The target is an HPt (histidine phosphotransfer) domain-containing protein from Bacteroidota, possibly a single domain of it.

Target sequence: MEHYKHINVELLNEVVDGSKELIRDLAEMFFNQAPIFSLQLDELNSKKDFVALGKLAHKIKGSVSTLGMDKIASKMKELETIAKQGLDQEKYPELIQYFKTTSKDAMVELNDLLKRL

The site is mostly helical, with hydrophobic side chains among charged ones, many of them acidic. The binder is a 75-residue minibinder.

Starting sequence: PEEEDDEERSLRRRIQKLARIIRPLRFSNVDPGSSDGVDTDDIIEFLLELLRYIIDRNPSDEAAVEIMEALLEEV

Structure prediction before any mutation:
Amino acid sequence: MEHYKHINVELLNEVVDGSKELIRDLAEMFFNQAPIFSLQLDELNSKKDFVALGKLAHKIKGSVSTLGMDKIASKMKELETIAKQGLDQEKYPELIQYFKTTSKDAMVELNDLLKRL
Amino acid sequence: PEEEDDEERSLRRRIQKLARIIRPLRFSNVDPGSSDGVDTDDIIEFLLELLRYIIDRNPSDEAAVEIMEALLEEV
Repeated sequence: MEHYKHINVELLNEVVDGSKELIRDLAEMFFNQAPIFSLQLDELNSKKDFVALGKLAHKIKGSVSTLGMDKIASKMKELETIAKQGLDQEKYPELIQYFKTTSKDAMVELNDLLKRL
Repeated sequence: PEEEDDEERSLRRRIQKLARIIRPLRFSNVDPGSSDGVDTDDIIEFLLELLRYIIDRNPSDEAAVEIMEALLEEV
């Protein structure tokens, strides 16, 4: 029984109806996307393009929710909400840093899960 | 059939299973994740993105394209 800090394996299995092949597909796509998301979050915040930042947070929320990463999803929901309104801009760097740091930890867990499939 | 046929069958199986997961989510207004922090619409969008990702890696699979087009037509 694998208990991960960032990945809800039970939820992930529900989403893919127990398909190990689809878990591999999802993980592979996320491994490719997560570094790009990190760069895009920094770029959009530095440009103060907060509408786009909120839209990106929304997309990231869907990605991590599907992978059972509910803590990251909750933080991206917060970023989406405040960025679309241009509110609480002082929080954007910490929410972005949370994603960058925690997504790396989650990818380590996800890689371990793939080895056990 | 050779090993390439096995890979094609595996790819088709994954695409077909993904479509079977997406279709009921797309037509269900039961949204247990929406109010609980998991938004079904977000999951559908990402699964459609996964479907596109899989198809792009095998662009000659006409069956996969037909499955994707059928899912898009059921608005």

Binder helix 1 lies against the target's Val16, Asp17, Glu21, Leu22 and Asp25, while helix 2 covers the target's Val15, Leu26, Met29 and the stretch from His58 to Thr66. All structures and binding effects here are computed rather than measured, and could be mistaken. Each candidate modifies the parent sequence, meaning the best design so far. Residues belong to the binder unless marked as the target's.

We begin with K17Q/R57K. Lys17 makes a salt bridge and a backbone hydrogen bond with target Asp17, and Arg57 pairs with target Glu28. In the prediction, this variant seems to bind about as strongly as the parent sequence, which stays. Gln17 hydrogen-bonds to target Ser19, perhaps compensating, and Lys57 preserves the charge pair.

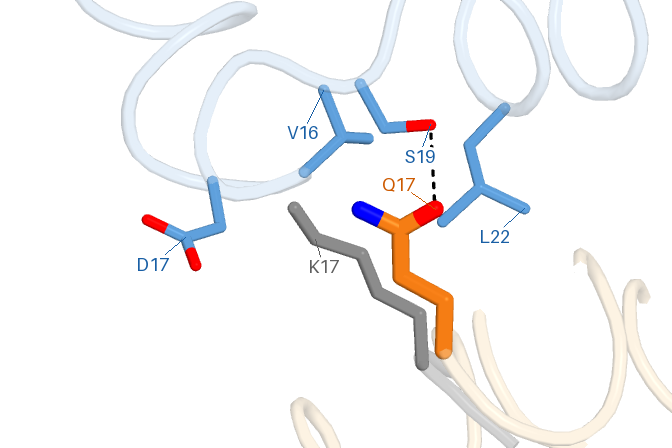
K17Q beside target Asp17, Ser19 and Leu22, with the old side chain gray, the new one orange and target residues blue. Only one of the repeated predictions is pictured each time, with dashes for its possible hydrogen bonds; the discussion ignores those that don't recur across predictions.

In P1S/D6R/K17Q/Y53F, Pro1 and Asp6 have no steady contacts, Lys17 engages target Asp17, and Tyr53 touches target Met29 and hydrogen-bonds to target Asn32. The predicted interaction benefits, and this becomes the parent sequence. Phe53 rests on target Glu28 and Met29, Gln17 meets target Ser19 and Leu22, and Ser1 and Arg6 stay unengaged. The tyrosine hydroxyl appears dispensable, though no single substitution can be credited.

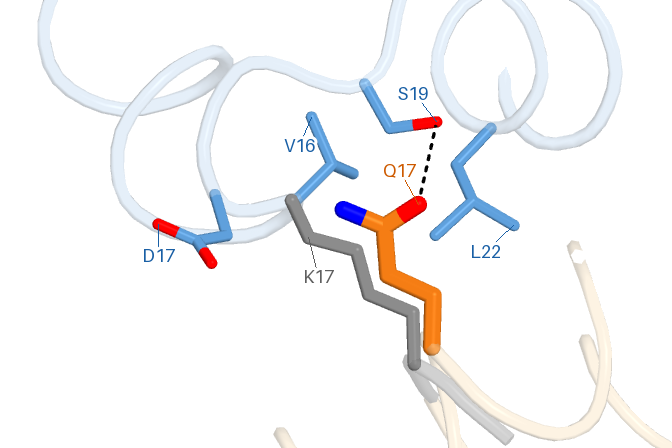
K17Q with target Val16, Asp17, Ser19 and Leu22.

L18Q/F46Y replaces Leu18, which grazes target Leu22, and Phe46, which lies against target Leu26, Met29, Ser63, Thr66 and Leu67. Predicted binding is lower. Gln18 contacts target Leu22 and Tyr46 hydrogen-bonds to target Gln33, but burying polar groups near hydrophobic surface may cost more than it returns.

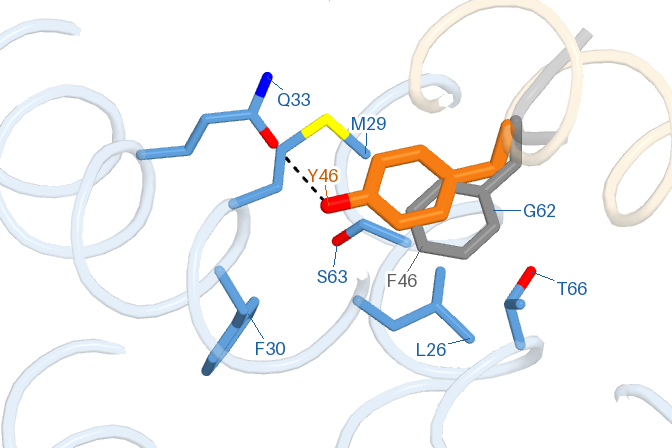
F46Y among target Leu26, Met29, Gln33 and Thr66.

V30E/F46A alters the same phenylalanine and a loop valine outside the interface. The thing to know is that it strengthens the modelled interaction, so both substitutions are kept. Ala46 sits against target Gly62 and Thr66, Ile43 gains target Val15 and Ser65, and Asp42 regains a salt bridge to target Lys61. Glu30 finds no partner, so a plausible reading is that a small residue at 46 lets helix 2 seat better.

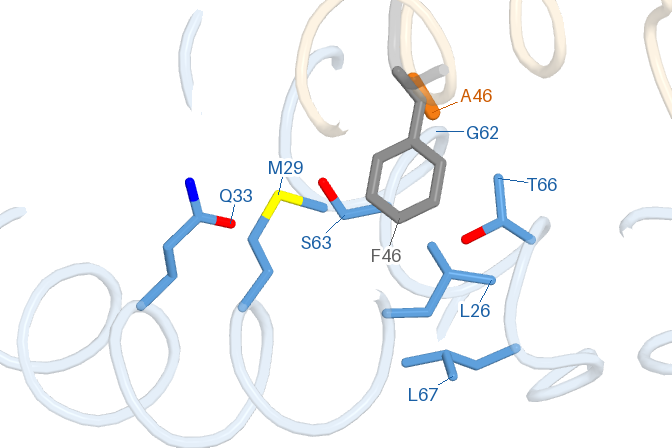
F46A facing target Met29, Gly62, Ser63 and Thr66.

Q17Y/A46H changes Gln17, on target Leu22, and Ala46, on target Gly62 and Thr66. Under this pair, computed affinity goes down sharply. Tyr17 touches target Ser19 and Leu22, and His46 adds target Met29 and Ser63, but Ile43 loses target Val15 and Ser65. The histidine ring may prop the helix away.

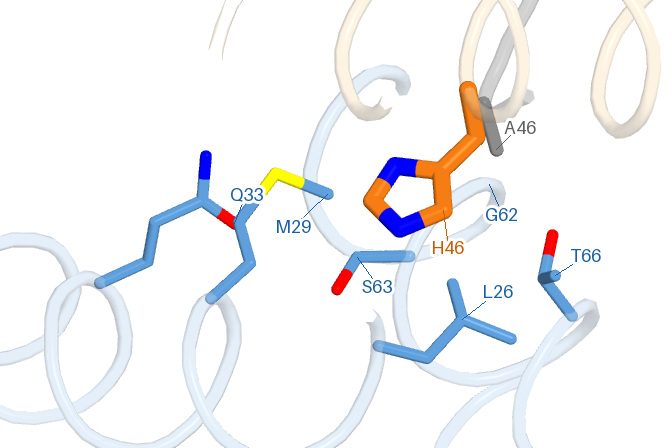
A46H near target Met29, Gly62, Ser63 and Thr66.

R13Q/L47F replaces Arg13, salt-bridged to target Glu21, and Leu47, which touches target Val15. For this variant, binding is expected to deteriorate greatly. Gln13 has no lasting contact, and although Phe47 reaches target Leu26, Ile43 leaves target Ser65 and Thr66. Lost charge, added bulk or both could be responsible.

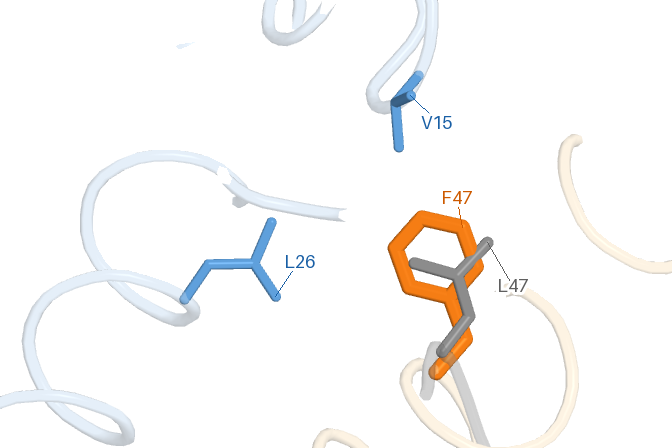
L47F with target Val15 and Leu26.

Consider I21V/E49Q/F53H/R57S. Ile21 covers target Val16 and Asp17, Phe53 covers target Glu28, Met29 and Asn32, and Glu49 and Arg57 pair with target Lys59 and Glu28 respectively. As modelled, the variant seems to bind far less strongly than the parent sequence. Both salt bridges vanish, Val21 keeps only target Val16, and His53 only target Met29. These losses probably add up.

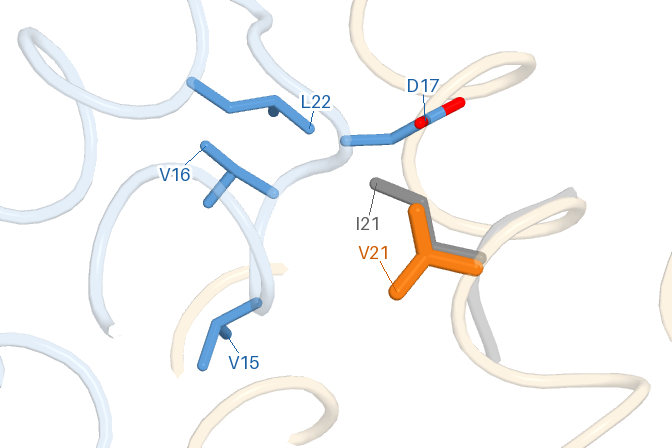
I21V beside target Val16 and Asp17.

In L50A/R57H, Leu50 starts against target Asp25, Leu26 and Met29, and Arg57 is paired with target Glu28. The predicted interaction suffers badly. Ala50 reaches only target Met29, and His57 disengages. Shortening the leucine likely leaves a hollow in the interface, compounding the lost salt bridge.

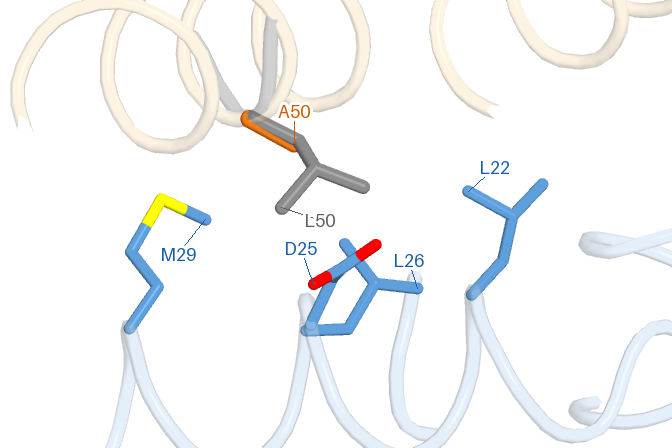
L50A facing target Asp25, Leu26 and Met29.

I21L/F53K returns to Ile21, on target Val16 and Asp17, and Phe53, on target Glu28, Met29 and Asn32. For this pair, computed binding is much lower. Leu21 retains only target Val16, and Lys53 touches target Met29 without pairing with target Glu28. Shape appears to matter here beyond hydrophobicity or charge.

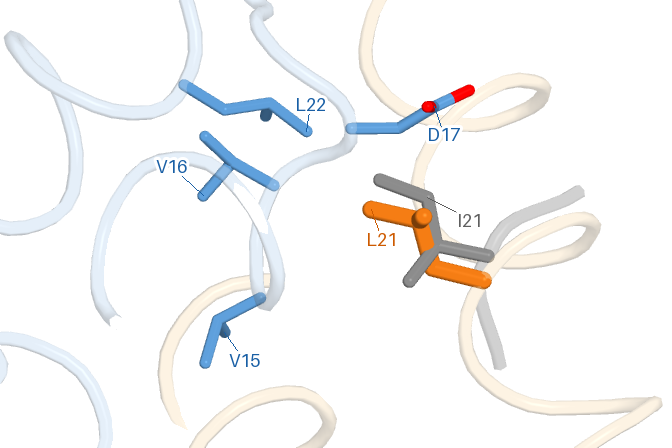
I21L with target Val15, Val16, Asp17 and Leu22.

L18H/I43V/E49Q/F53T changes Leu18, near target Leu22, and Ile43, on target Val15, Ser65 and Thr66, along with the Glu49 salt bridge and the Phe53 ring. The point to note is that it greatly weakens the predicted interaction. No reliable bound arrangement emerges, so contacts cannot explain the result.

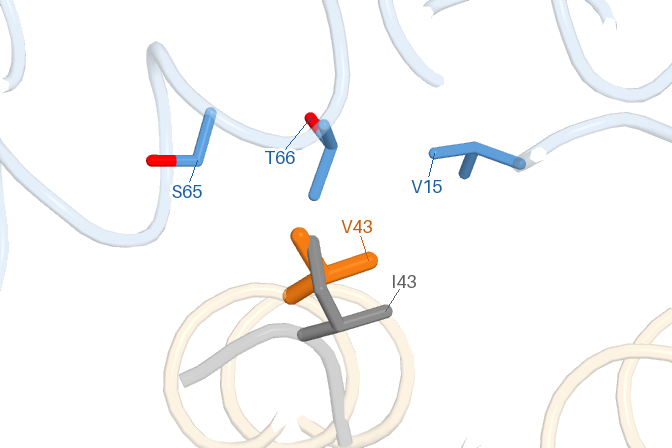
I43V with target Val15, Ser65 and Thr66.

P24R/M68L replaces residues in helices 1 and 3, neither in steady contact with the target. Predicted affinity goes up, giving a new parent sequence. Arg24 brushes target Glu14, Val15 and Asp17, while Leu68 remains off the interface. Positive charge near these acids may help, as may removing a proline from a helix, but such light contacts settle little.

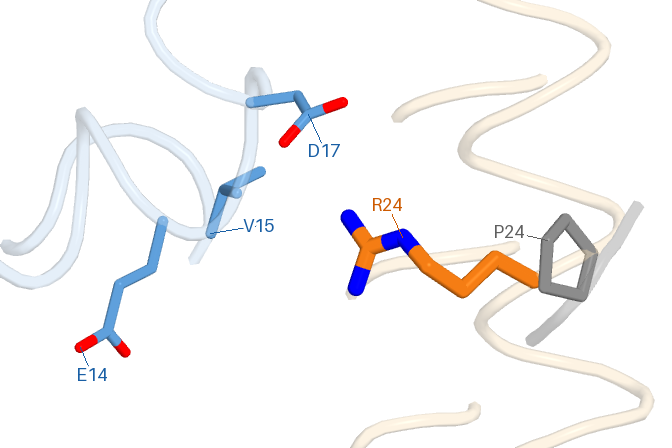
P24R near target Glu14, Val15 and Asp17.

In S10A/G37A/D42S/E49D, Asp42 is salt-bridged to target Lys61, Ser10 and Glu49 only skim the target, and Gly37 is free of it. Modelled binding probably persists unchanged, and the parent sequence stays. Ser42 touches target His58, and new packing by Ile43 and Leu47 may offset the salt bridges lost at positions 13 and 42.

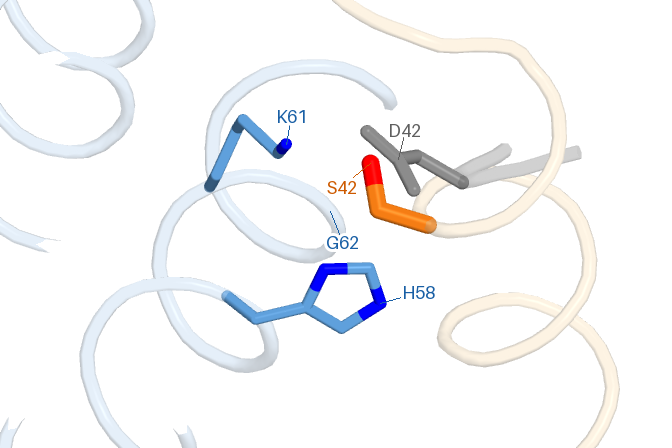
D42S beside target His58, Lys61 and Gly62.

V38A/E45G trims Val38, lightly touching target Leu11 and Ser65, and Glu45, hydrogen-bonded to target His58. The variant is predicted to bind about as strongly as the parent sequence and is not adopted. Both positions lose contact, suggesting that these interactions contribute little.

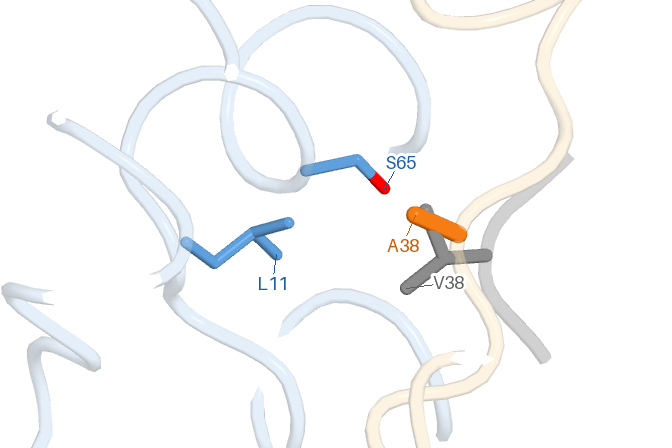
V38A with target Leu11 and Ser65.

L47I/F53M exchanges Leu47, on target Val15, and Phe53, on target Glu28, Met29 and Asn32. The computed interaction suffers. Ile47 only grazes target Val15 and Thr66, and Met53 keeps just target Met29. A flexible chain probably covers this surface less well than a flat ring.

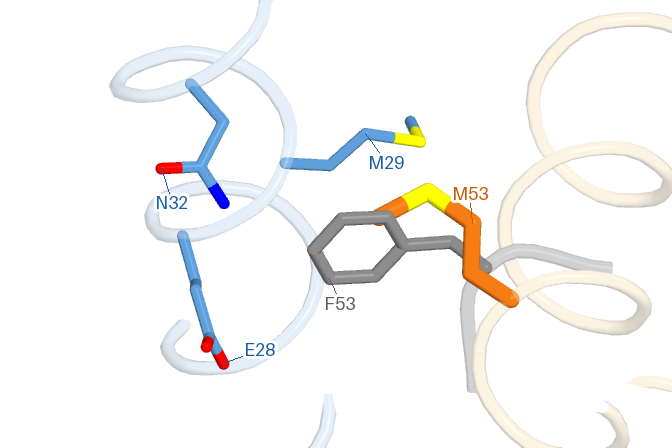
F53M against target Glu28, Met29 and Asn32.

V38I/E49Q alters two marginal contacts, Val38 near target Leu11 and Ser65, and Glu49 near target Met29, Gln33 and Lys59. Predicted binding is steady, so the parent sequence stands. Ile38 meets target Ser65 and Asp70, and Gln49 leans on target Lys59. The charge at 49 appears optional in this setting.

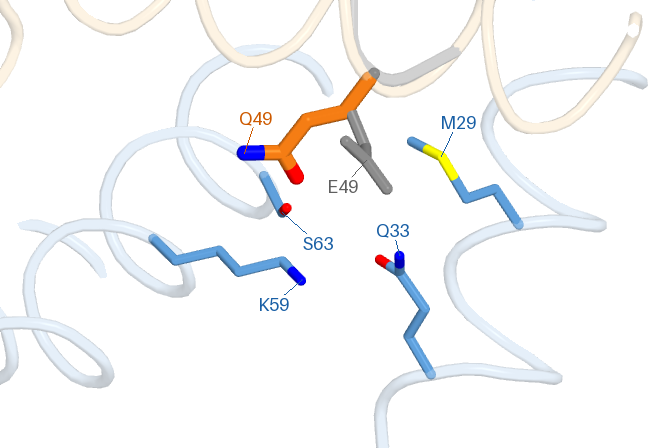
E49Q near target Met29, Gln33 and Lys59.

Now take R14Q/I43Q/A46I/L50F. Arg14 pairs with target Asp25, Ile43 touches target Val15, Ala46 faces target Gly62, and Leu50 covers target Asp25, Leu26 and Met29. This candidate severely weakens the modelled interaction. It yields no trustworthy complex, so crowding at 46 and 50 is only a conjecture.

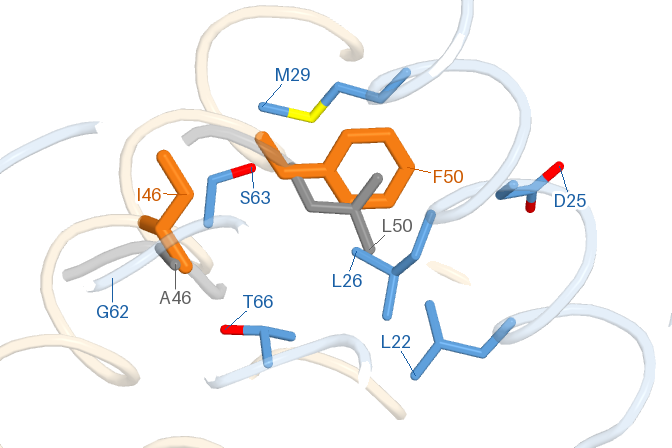
A46I/L50F with target Asp25, Leu26, Met29, Gly62 and Thr66.

R14N/A46F again changes Arg14, paired with target Asp25, and Ala46, on target Gly62. Under these substitutions, expected affinity goes down. Asn14 offers target Asp25 a hydrogen bond in place of the salt bridge, and Phe46 recovers broad contact, while Arg13 loses target Glu21 and Leu47 loses target Val15. The ring may gain its contacts at other residues' expense.

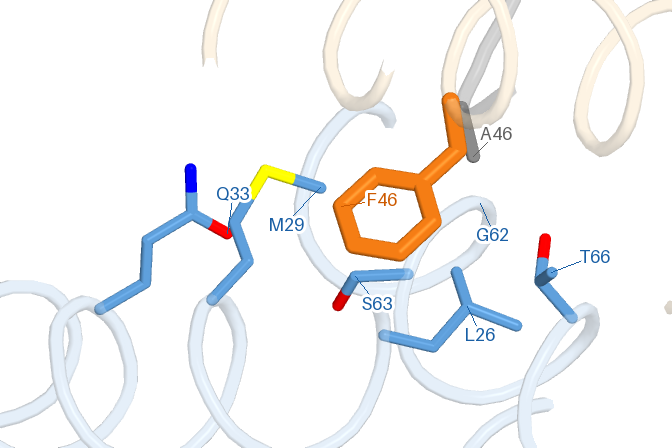
A46F among target Leu26, Met29, Gly62, Ser63 and Thr66.

In D36A/I43L/A46G, loop residue Asp36 has no steady partner, Ile43 touches target Val15, and Ala46 touches target Gly62. Binding is predicted to improve, and all three are carried forward. Ala36 meets target Leu11, Leu43 spans target Val15 and Ser65, and Gly46 just skims the surface. Val38 also settles on target Leu11 and Asp70, and Arg24 hydrogen-bonds to the backbone of target Glu14. Together, the substitutions may let helix and loop fit more closely.

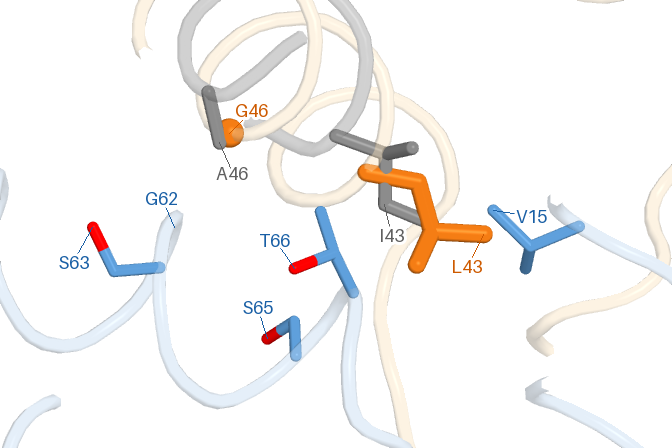
I43L/A46G with target Val15, Gly62, Ser65 and Thr66.

R13K/G46Q replaces Arg13, paired with target Glu21, and Gly46, close to target Met29, Gly62, Ser63 and Thr66. In the prediction, it seems to bind less strongly than the parent sequence. Gln46 hydrogen-bonds to target Ser63, but Lys13 fails to hold the salt bridge, and Arg24 and Pro32 lose target Glu14. Lysine's shorter reach and renewed bulk at 46 are both plausible causes.

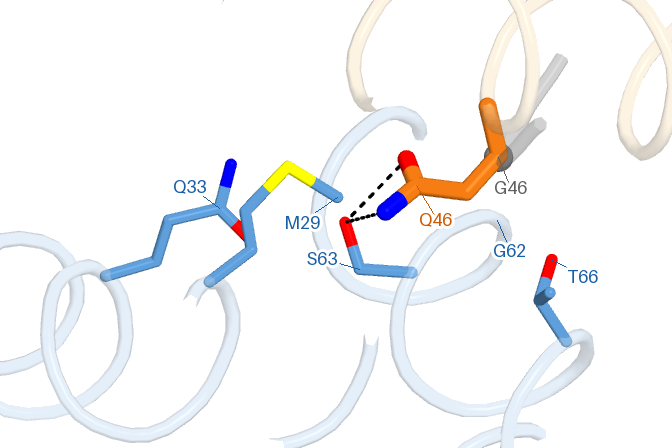
G46Q facing target Gly62, Ser63 and Thr66.

The best design overall is therefore the D36A/I43L/A46G candidate, which also inherits P1S/D6R/K17Q/Y53F, V30E/F46A and P24R/M68L. It is predicted to bind far better than the starting design, with a confidently modelled interface.

Final sequence: SEEEDREERSLRRRIQQLARIIRRLRFSNEDPGSSAGVDTDDLIEGLLELLRFIIDRNPSDEAAVEILEALLEEV

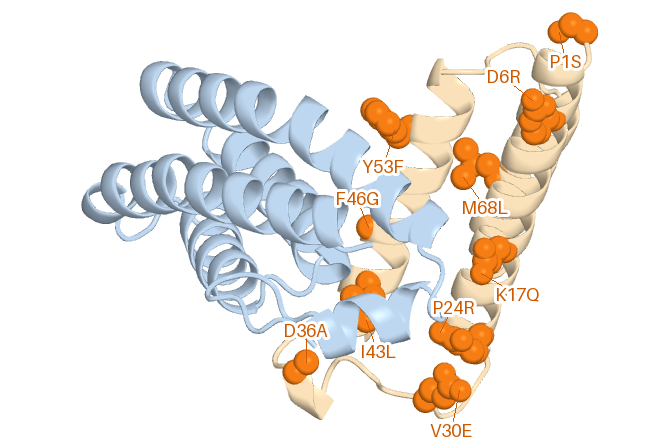
The final complex, with the target pale blue, the binder pale orange and side chains that differ from the start as orange spheres.

The predictions favor a hydrophobic face on helix 2: leucines at 43 and 47 against target Val15, Leu50 over target Leu26 and Met29, and Phe53 across target Glu28, Met29 and Asn32. Within that face, position 46 does best as glycine or alanine, opposite target Gly62. On helix 1, they favor Ile21 against target Val16, Gln17 or lysine near target Ser19, and arginines at 13, 14 and 24 for target Glu21, Asp25 and Asp17 respectively. Small nonpolar loop residues suit target Leu11, while the acids at 42, 45 and 49 appear more negotiable.

Because the substitutions come in groups, each preference is an inference. With that caution, the predictions argue against adding bulk at 46, giving up the helix 1 arginines, or reshaping Ile21, Leu47, Leu50 and Phe53, even when the replacement offers a new contact.